# Editing a minibinder against a secreted protein

The target was a secreted protein, or possibly one domain of it. The site was a largely helical surface, bordered by loops, with a mix of charged, aromatic and aliphatic side chains.

Target sequence: MRPLLAALSLGLLAACTAKPVPTPASAPAAATCTDPKVEEEWLQHPAGLCGMPDDVRALVDDYDTCVHFAGEEPYDADRRHEIEVAVAQFCTPAPARLAKLMQQYRNDAHISQWLRQYAVQAELQPAD

Starting binder, 71 residues: SEVDELVEELTKNPEELTSEEVAERIKALDDAVVAVRKAGVNVQEPMYKLFEAIMYLRRILKEKREEEKNQ

This is the structural model for those sequences.
């Protein structure tokens, strides 16, 4: 029979070459999320941080940054000022952010339990 | 990765530096912490590499500053 069968096969190949666009979560900028194993107790979090929502992980990243700068002994007055700026940025908002997340996830037992464990372990008291 | 290269460069041969030069490297690593944090979520691994490098250099800075006080 005729080249119609070949033309239909080529047409199907062209349709099959339509490529799905990868999702942003799978293609660009995806960082490996690994629960870190470090010696410093302040960098250890409750197990399952990688399973937490993006807003919870963002609080943890910012508060890790807070504890990092707050634990530095300044070597001069300019460094003391830089530390104070970082504390205002990363430490001062943290109690209110934690309280907001606890309220937001109050009906999710898994996330709520995780946030309570985090508050104790990080010594971060939610604002009220 | 860019963080791996930065950490390797800034932690290289710190014994050859003055205390002021070590402090400048710590500041550069701290600036990198802020920049990595701005990139978004799932940045724990590069942030912790930066933290470890900073803690290493802070220990060296403290030692150099103590040596300077004793001289």
């Amino acid at each position: 029979m005729r080249p119609l069968l070949a033309a239909l096969s080529l047409g199907l190949l062209a349709a099959c070459t339509a490529k799905p666009v990868p999702t942003p979560a799978s293609a660009p900028a995806a960082a490996t999320c690994t629960d870190p194993k470090v010696e410093e107790e302040w960098l250890q979090h409750p197990a399952g941080l990688c399973g937490m929502p993006d807003d919870v992980r963002a609080l943890v990243d910012d508060y890790d940054t807070c504890v990092h700068f707050a634990g530095e002994e300044p070597y001069d007055a300019d460094r003391r000022h830089e530390i104070e700026v970082a504390v205002a940025q990363f430490c001062t908002p943290a109690p209110a952010r934690l309280a907001k997340l606890m309220q937001q996830y109050r009906n999710d037992a898994h996330i709520s339990q995780w946030l309570r464990q985090y508050a104790v372990q990080a010594e971060l008291q939610p604002a009220d | 990765s860019e963080v791996d290269e930065l950490v390797e460069e800034l932690t290289k041969n710190p014994e050859e530096l003055t205390s002021e030069e070590v402090a400048e490297r710590i500041k550069a690593l701290d600036d990198a912490v802020v920049a990595v944090r701005k990139a978004g979520v799932n940045v724990q691994e590069p942030m912790y590499k930066l933290f470890e490098a900073i803690m290493y250099l802070r220990r060296i800075l403290k030692e150099k500053r103590e040596e300077e006080k004793n001289q």

All structures and outcomes here were predicted in silico from a modelled interface, and none was measured. Each mutant was made from the parent sequence, meaning the best binder so far.

## p.Asn42Trp, p.Gln44Ile, p.Tyr48Phe and p.Phe51Ser

Predicted affinity following these four edits turned out lower. They made a binder loop greasier and removed a hydroxyl and an aromatic ring from helix 3. Neither the start nor this mutant docked reliably, so contacts could not explain the result.

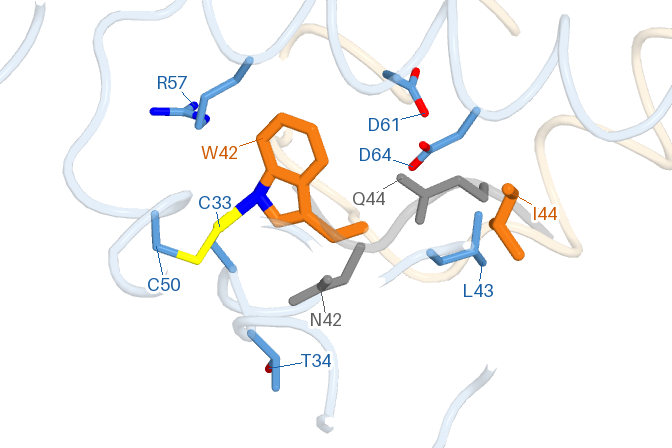
The p.Asn42Trp and p.Gln44Ile edits, with the old binder laid onto the new pose, old side chains gray, new ones orange, and target residues including Leu43, Arg57 and Asp61 blue. Throughout, dashed lines are the polar contacts of just the one model drawn; some don't hold up in repeat predictions, and the text doesn't count them.

## p.Phe51Pro

Mutant p.Phe51Pro was predicted to be affinity-lowering. Proline tends to break helices and may have distorted helix 3, though there was no dependable pose to check.

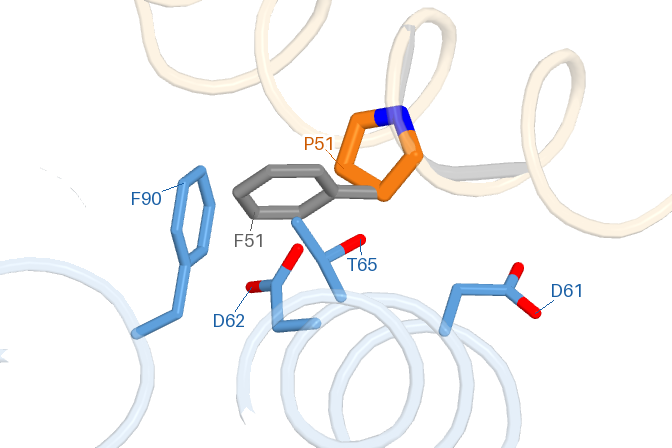
The p.Phe51Pro edit with target Asp61, Asp62, Thr65 and Phe90, the old binder overlaid on the new pose.

## p.Val41Met

The short version for p.Val41Met: likely worse binding in the model. This binder loop residue became longer and more flexible, but uncertain docking left the cause unknown.

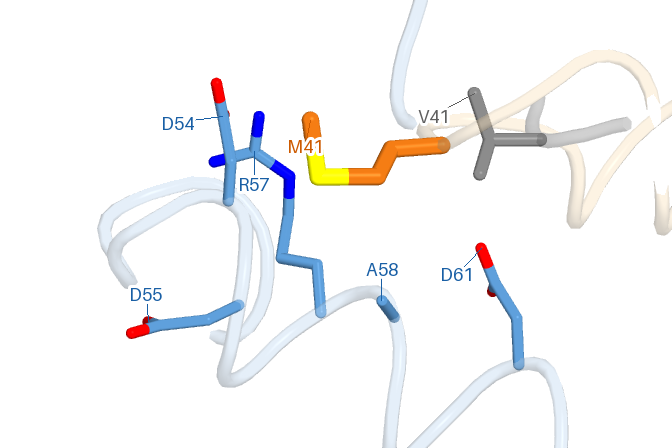
The p.Val41Met edit with target Asp54, Arg57 and Asp61.

## p.Arg37Tyr, p.Asn42Leu, p.Tyr48Leu and p.Arg65Glu

Computed affinity after these edits came out lower. Helices 2 and 3 each lost an arginine, perhaps a poor trade against an acidic site, but no trustworthy contacts were available. The start remained the parent sequence.

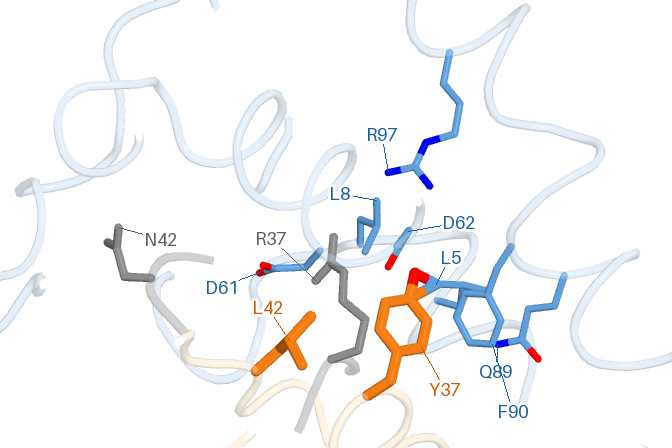
The p.Arg37Tyr and p.Asn42Leu edits with target Asp61, Asp62, Phe90 and Arg97.

## p.Met55Lys

The model classed p.Met55Lys as affinity-enhancing. The binder now took a well-defined pose, with its new helix 3 lysine lying against target Glu40 in a salt bridge. That charge pair, which methionine cannot form, plausibly anchored the helix. This mutant became the parent sequence.

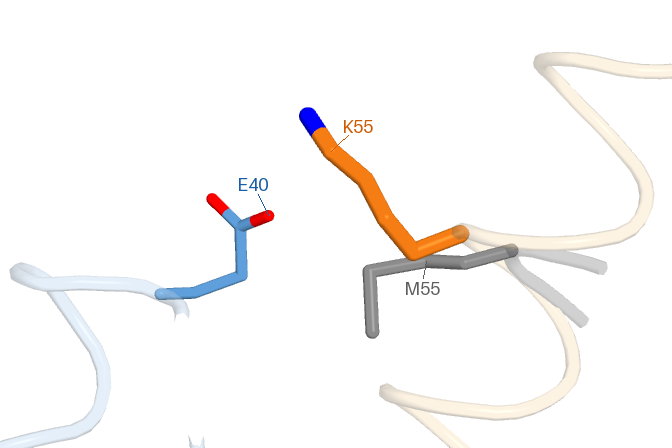
The p.Met55Lys edit with target Glu40.

## p.Lys27Arg, p.Tyr48Ser, p.Lys55Asn and p.Arg65Val

The prediction for this set, in short: likely worse binding. In the parent sequence, Lys27 and Lys55 paired with target Glu82 and Glu40, respectively, while binder Arg65 held target Tyr75. Binder Tyr48 rested against target Pro36 and Leu43 and hydrogen-bonded to His45 and Asp64. The mutant had no settled pose, and no single edit could be blamed.

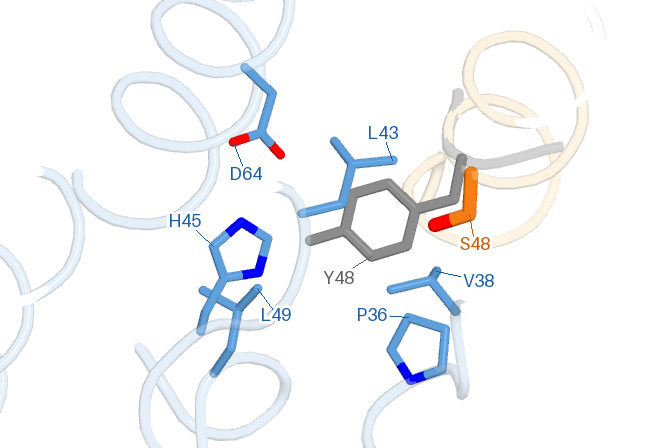
The p.Tyr48Ser edit with target Pro36, Leu43, His45 and Asp64.

## p.Ile54Tyr

Modelled affinity following p.Ile54Tyr turned out far lower. The helix 3 isoleucine had sat against target His68, and with tyrosine the docking became uncertain. The larger ring probably did not fit that space.

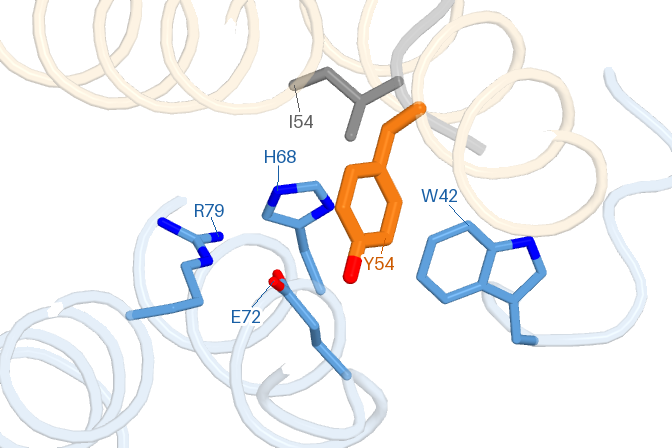
The p.Ile54Tyr edit with target Trp42, His68, Glu72 and Arg79.

## p.Asp30Thr, p.Val34Arg, p.Asn42Ser and p.Met47Phe

This mutant was predicted to be strongly affinity-lowering. On helix 2, binder Asp30 had bridged to target Arg79, hydrogen-bonded to His68 and touched Phe69. Binder Asn42 had hydrogen-bonded to target Arg57, while binder Val34 and Met47 only grazed target Phe69 and Thr65. Lost polar contacts or added bulk could explain why the pose was no longer clear.

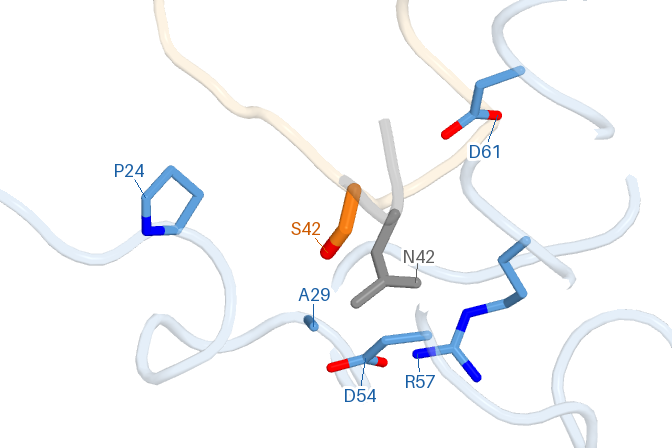
The p.Asn42Ser edit with target Asp54, Arg57 and Asp61, the mutant laid onto the earlier pose.

## p.Phe51Thr

The short version for p.Phe51Thr: much worse binding expected. The helix 3 phenylalanine had nestled among target Trp42, Leu43, Asp64 and His68. Small, polar threonine presumably left that space unfilled, and the binder could no longer be placed reliably.

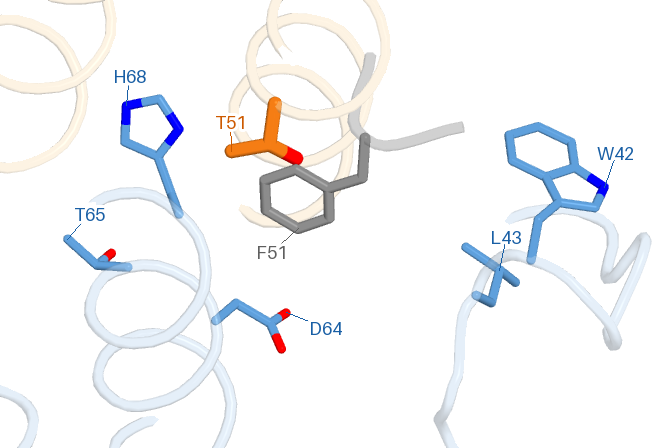
The p.Phe51Thr edit with target Trp42, Leu43, Asp64 and His68.

## p.Arg65Glu

Predicted affinity fell after p.Arg65Glu. Late in helix 3, the arginine had lain against target Tyr75 and hydrogen-bonded to its backbone. Glutamate cannot donate that bond and brings negative charge to an acidic surface, either of which may have unsettled the pose.

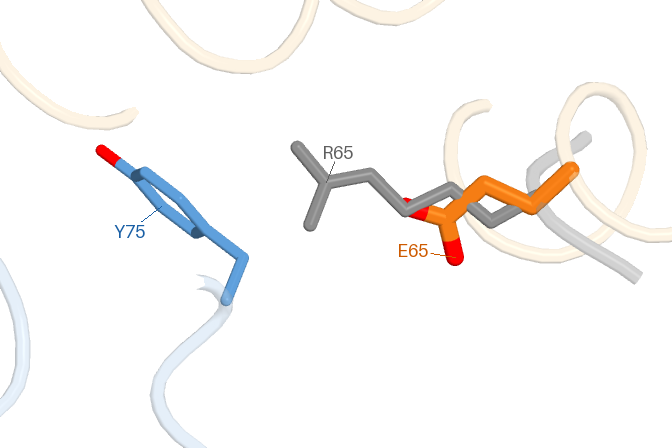
The p.Arg65Glu edit with target Tyr75.

## p.Lys38Gln, p.Asn42Val, p.Ile54Val and p.Arg58Lys

The model marked this mutant as strongly affinity-enhancing. In the binder loop, Val42 gave up asparagine's hydrogen bond to target Arg57 but made broader contact, across Asp54, Arg57 and Ala58. Binder Lys58 kept arginine's salt bridge to target Glu72, lost its bond to the His68 backbone and gained contact with Tyr75.

Binder Val54 still met target His68, and binder Gln38 brushed target Gln89, where lysine had found no steady partner. This comparison alone could not divide the credit. All four edits joined Lys55 in the parent sequence.

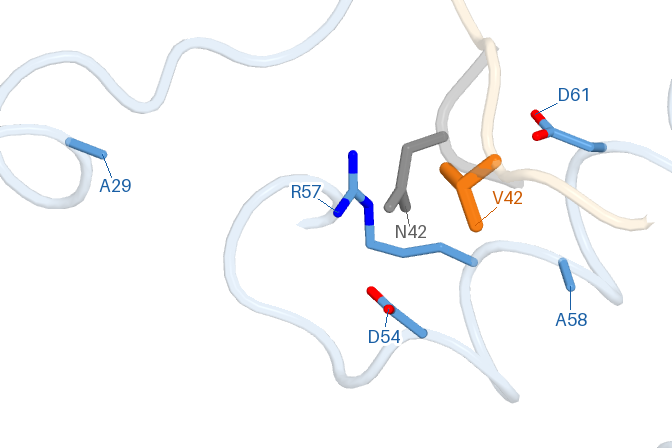
The p.Asn42Val edit with target Asp54, Arg57 and Ala58.

## p.Arg37Leu

In brief, p.Arg37Leu was expected to bind far worse. The helix 2 arginine had formed salt bridges with target Asp61 and Asp62. Leucine preserved its packing against target Asp61, Thr65 and Phe90, but the bridges vanished and the pose shifted, suggesting that packing alone was insufficient.

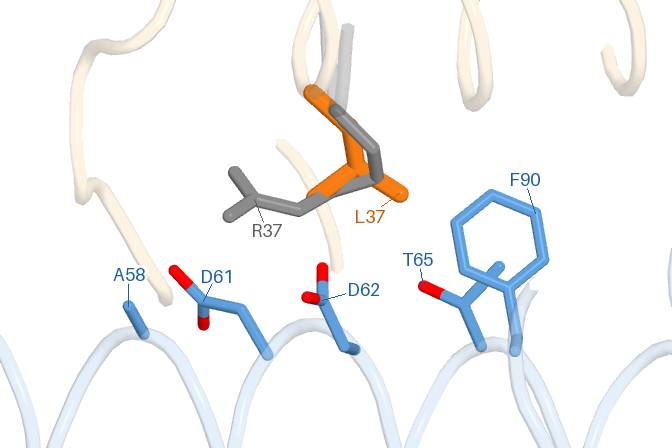
The p.Arg37Leu edit with target Asp61, Asp62, Thr65 and Phe90.

## p.Val34Lys

Computed affinity following p.Val34Lys turned out much lower. This helix 2 valine had leaned on target Phe69, whereas lysine only skimmed target Glu82. The binder shifted, and its Val43 lost a backbone hydrogen bond to target Asp61. A compact nonpolar group seemed to suit the aromatic ring better than a long, charged one.

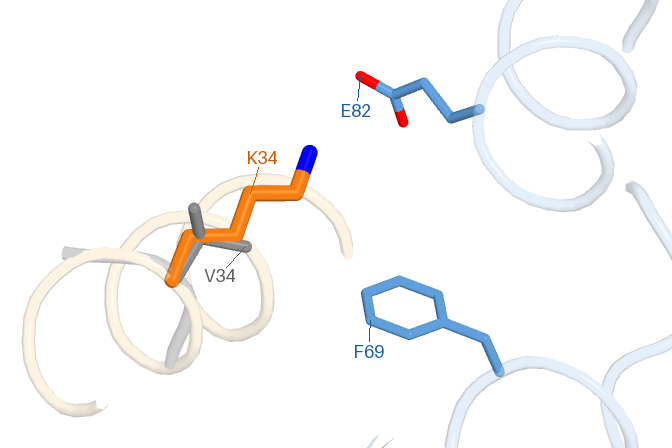
The p.Val34Lys edit with target Phe69 and Glu82, the old binder superimposed on the new pose.

## p.Lys58Arg

The reversion p.Lys58Arg was predicted to be affinity-lowering. Arginine kept helix 3's salt bridge to target Glu72, but both it and binder Ile26 lost touch with target Tyr75, which met binder Ala23 instead. With charge unchanged, lysine's slimmer shape probably mattered, and it may have supplied part of the earlier four-edit gain.

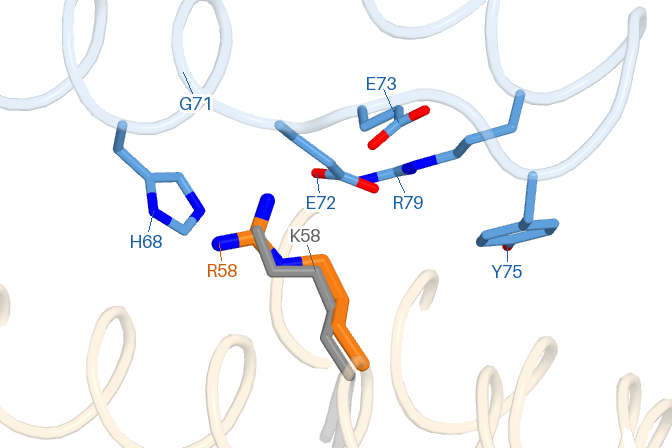
The p.Lys58Arg edit with target His68, Glu72, Tyr75 and Arg79.

## p.Lys55Tyr

The short version for p.Lys55Tyr: likely weaker binding, as modelled. Tyrosine still touched target Glu40, but the salt bridge disappeared and the pose moved. Together with the original methionine, this pointed to positive charge as the useful feature here.

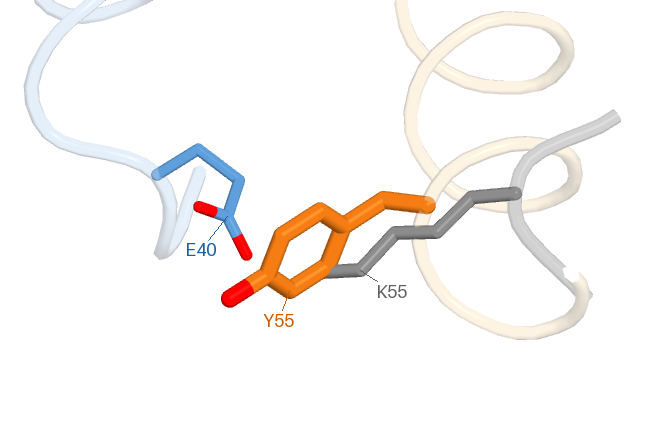
The p.Lys55Tyr edit with target Glu40.

## p.Arg37Val

Predicted affinity dropped sharply with p.Arg37Val. Valine reached target Thr65 and Phe90 but lost the interactions with Asp61 and Asp62. As with leucine, the missing salt bridges were the likeliest cause.

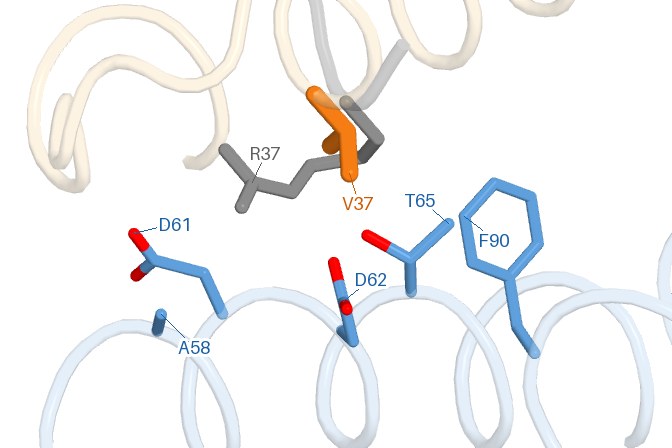
The p.Arg37Val edit with target Asp61, Asp62, Thr65 and Phe90.

## p.Asp30Gln, p.Gln44Asn, p.Met47Thr and p.Arg65Lys

This mutant was computed to be strongly affinity-lowering. Binder Asp30 lost the charge that had paired with target Arg79. Binder Gln44 and Met47, both previously against target Asp61, became shorter, as did binder Arg65, which had engaged target Tyr75 and Asp76. No reliable pose remained, and the effects could not be separated.

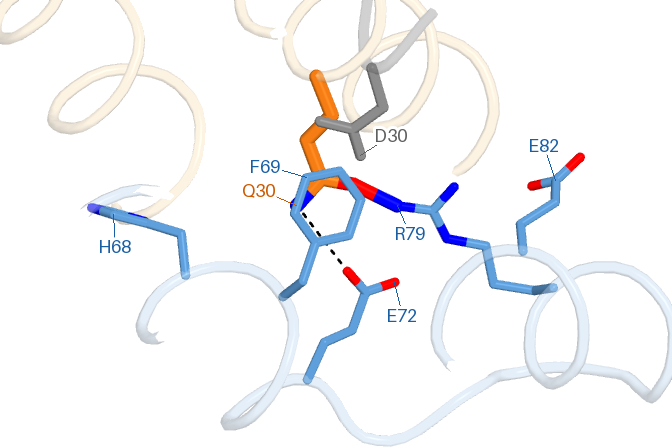
The p.Asp30Gln edit with target His68, Phe69 and Arg79.

## What this target wants from a binder

The best design carried p.Lys38Gln, p.Asn42Val, p.Ile54Val, p.Met55Lys and p.Arg58Lys. It had a confidently modelled interface and was predicted to bind far better than the start.

Final sequence: SEVDELVEELTKNPEELTSEEVAERIKALDDAVVAVRQAGVVVQEPMYKLFEAVKYLKRILKEKREEEKNQ

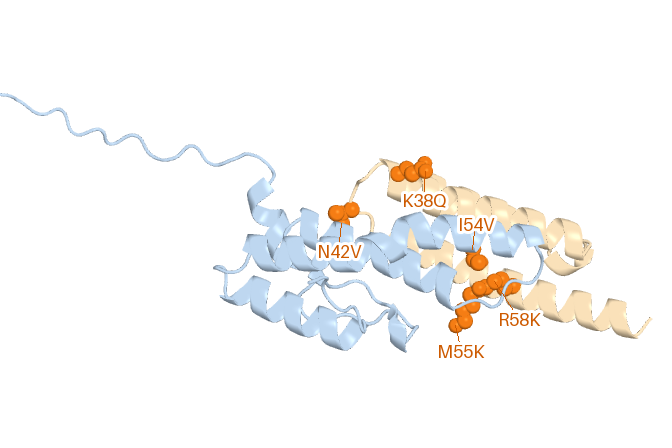
The whole final complex, with the target pale blue, the binder pale orange and side chains that differ from the start as orange spheres.

The predictions favored positive side chains placed opposite the target's acids: binder Arg37 against Asp61 and Asp62, binder Lys55 against Glu40, binder Lys58 against Glu72 and Tyr75, and binder Arg65 against Tyr75 and Asp76. Alongside these, they favored an aromatic ring at binder position 51 and compact nonpolar residues at 34 and 54, facing target Phe69 and His68.

The binder's Asp30, Gln44 and Tyr48 supplied hydrogen bonds, and its Val42 added loop packing, although these positions were only edited in groups. The predictions argued against swapping the charges at binder positions 37 and 55 for neutral side chains, and against lysine at 34, threonine or proline at 51, tyrosine at 54, arginine at 58 and glutamate at 65.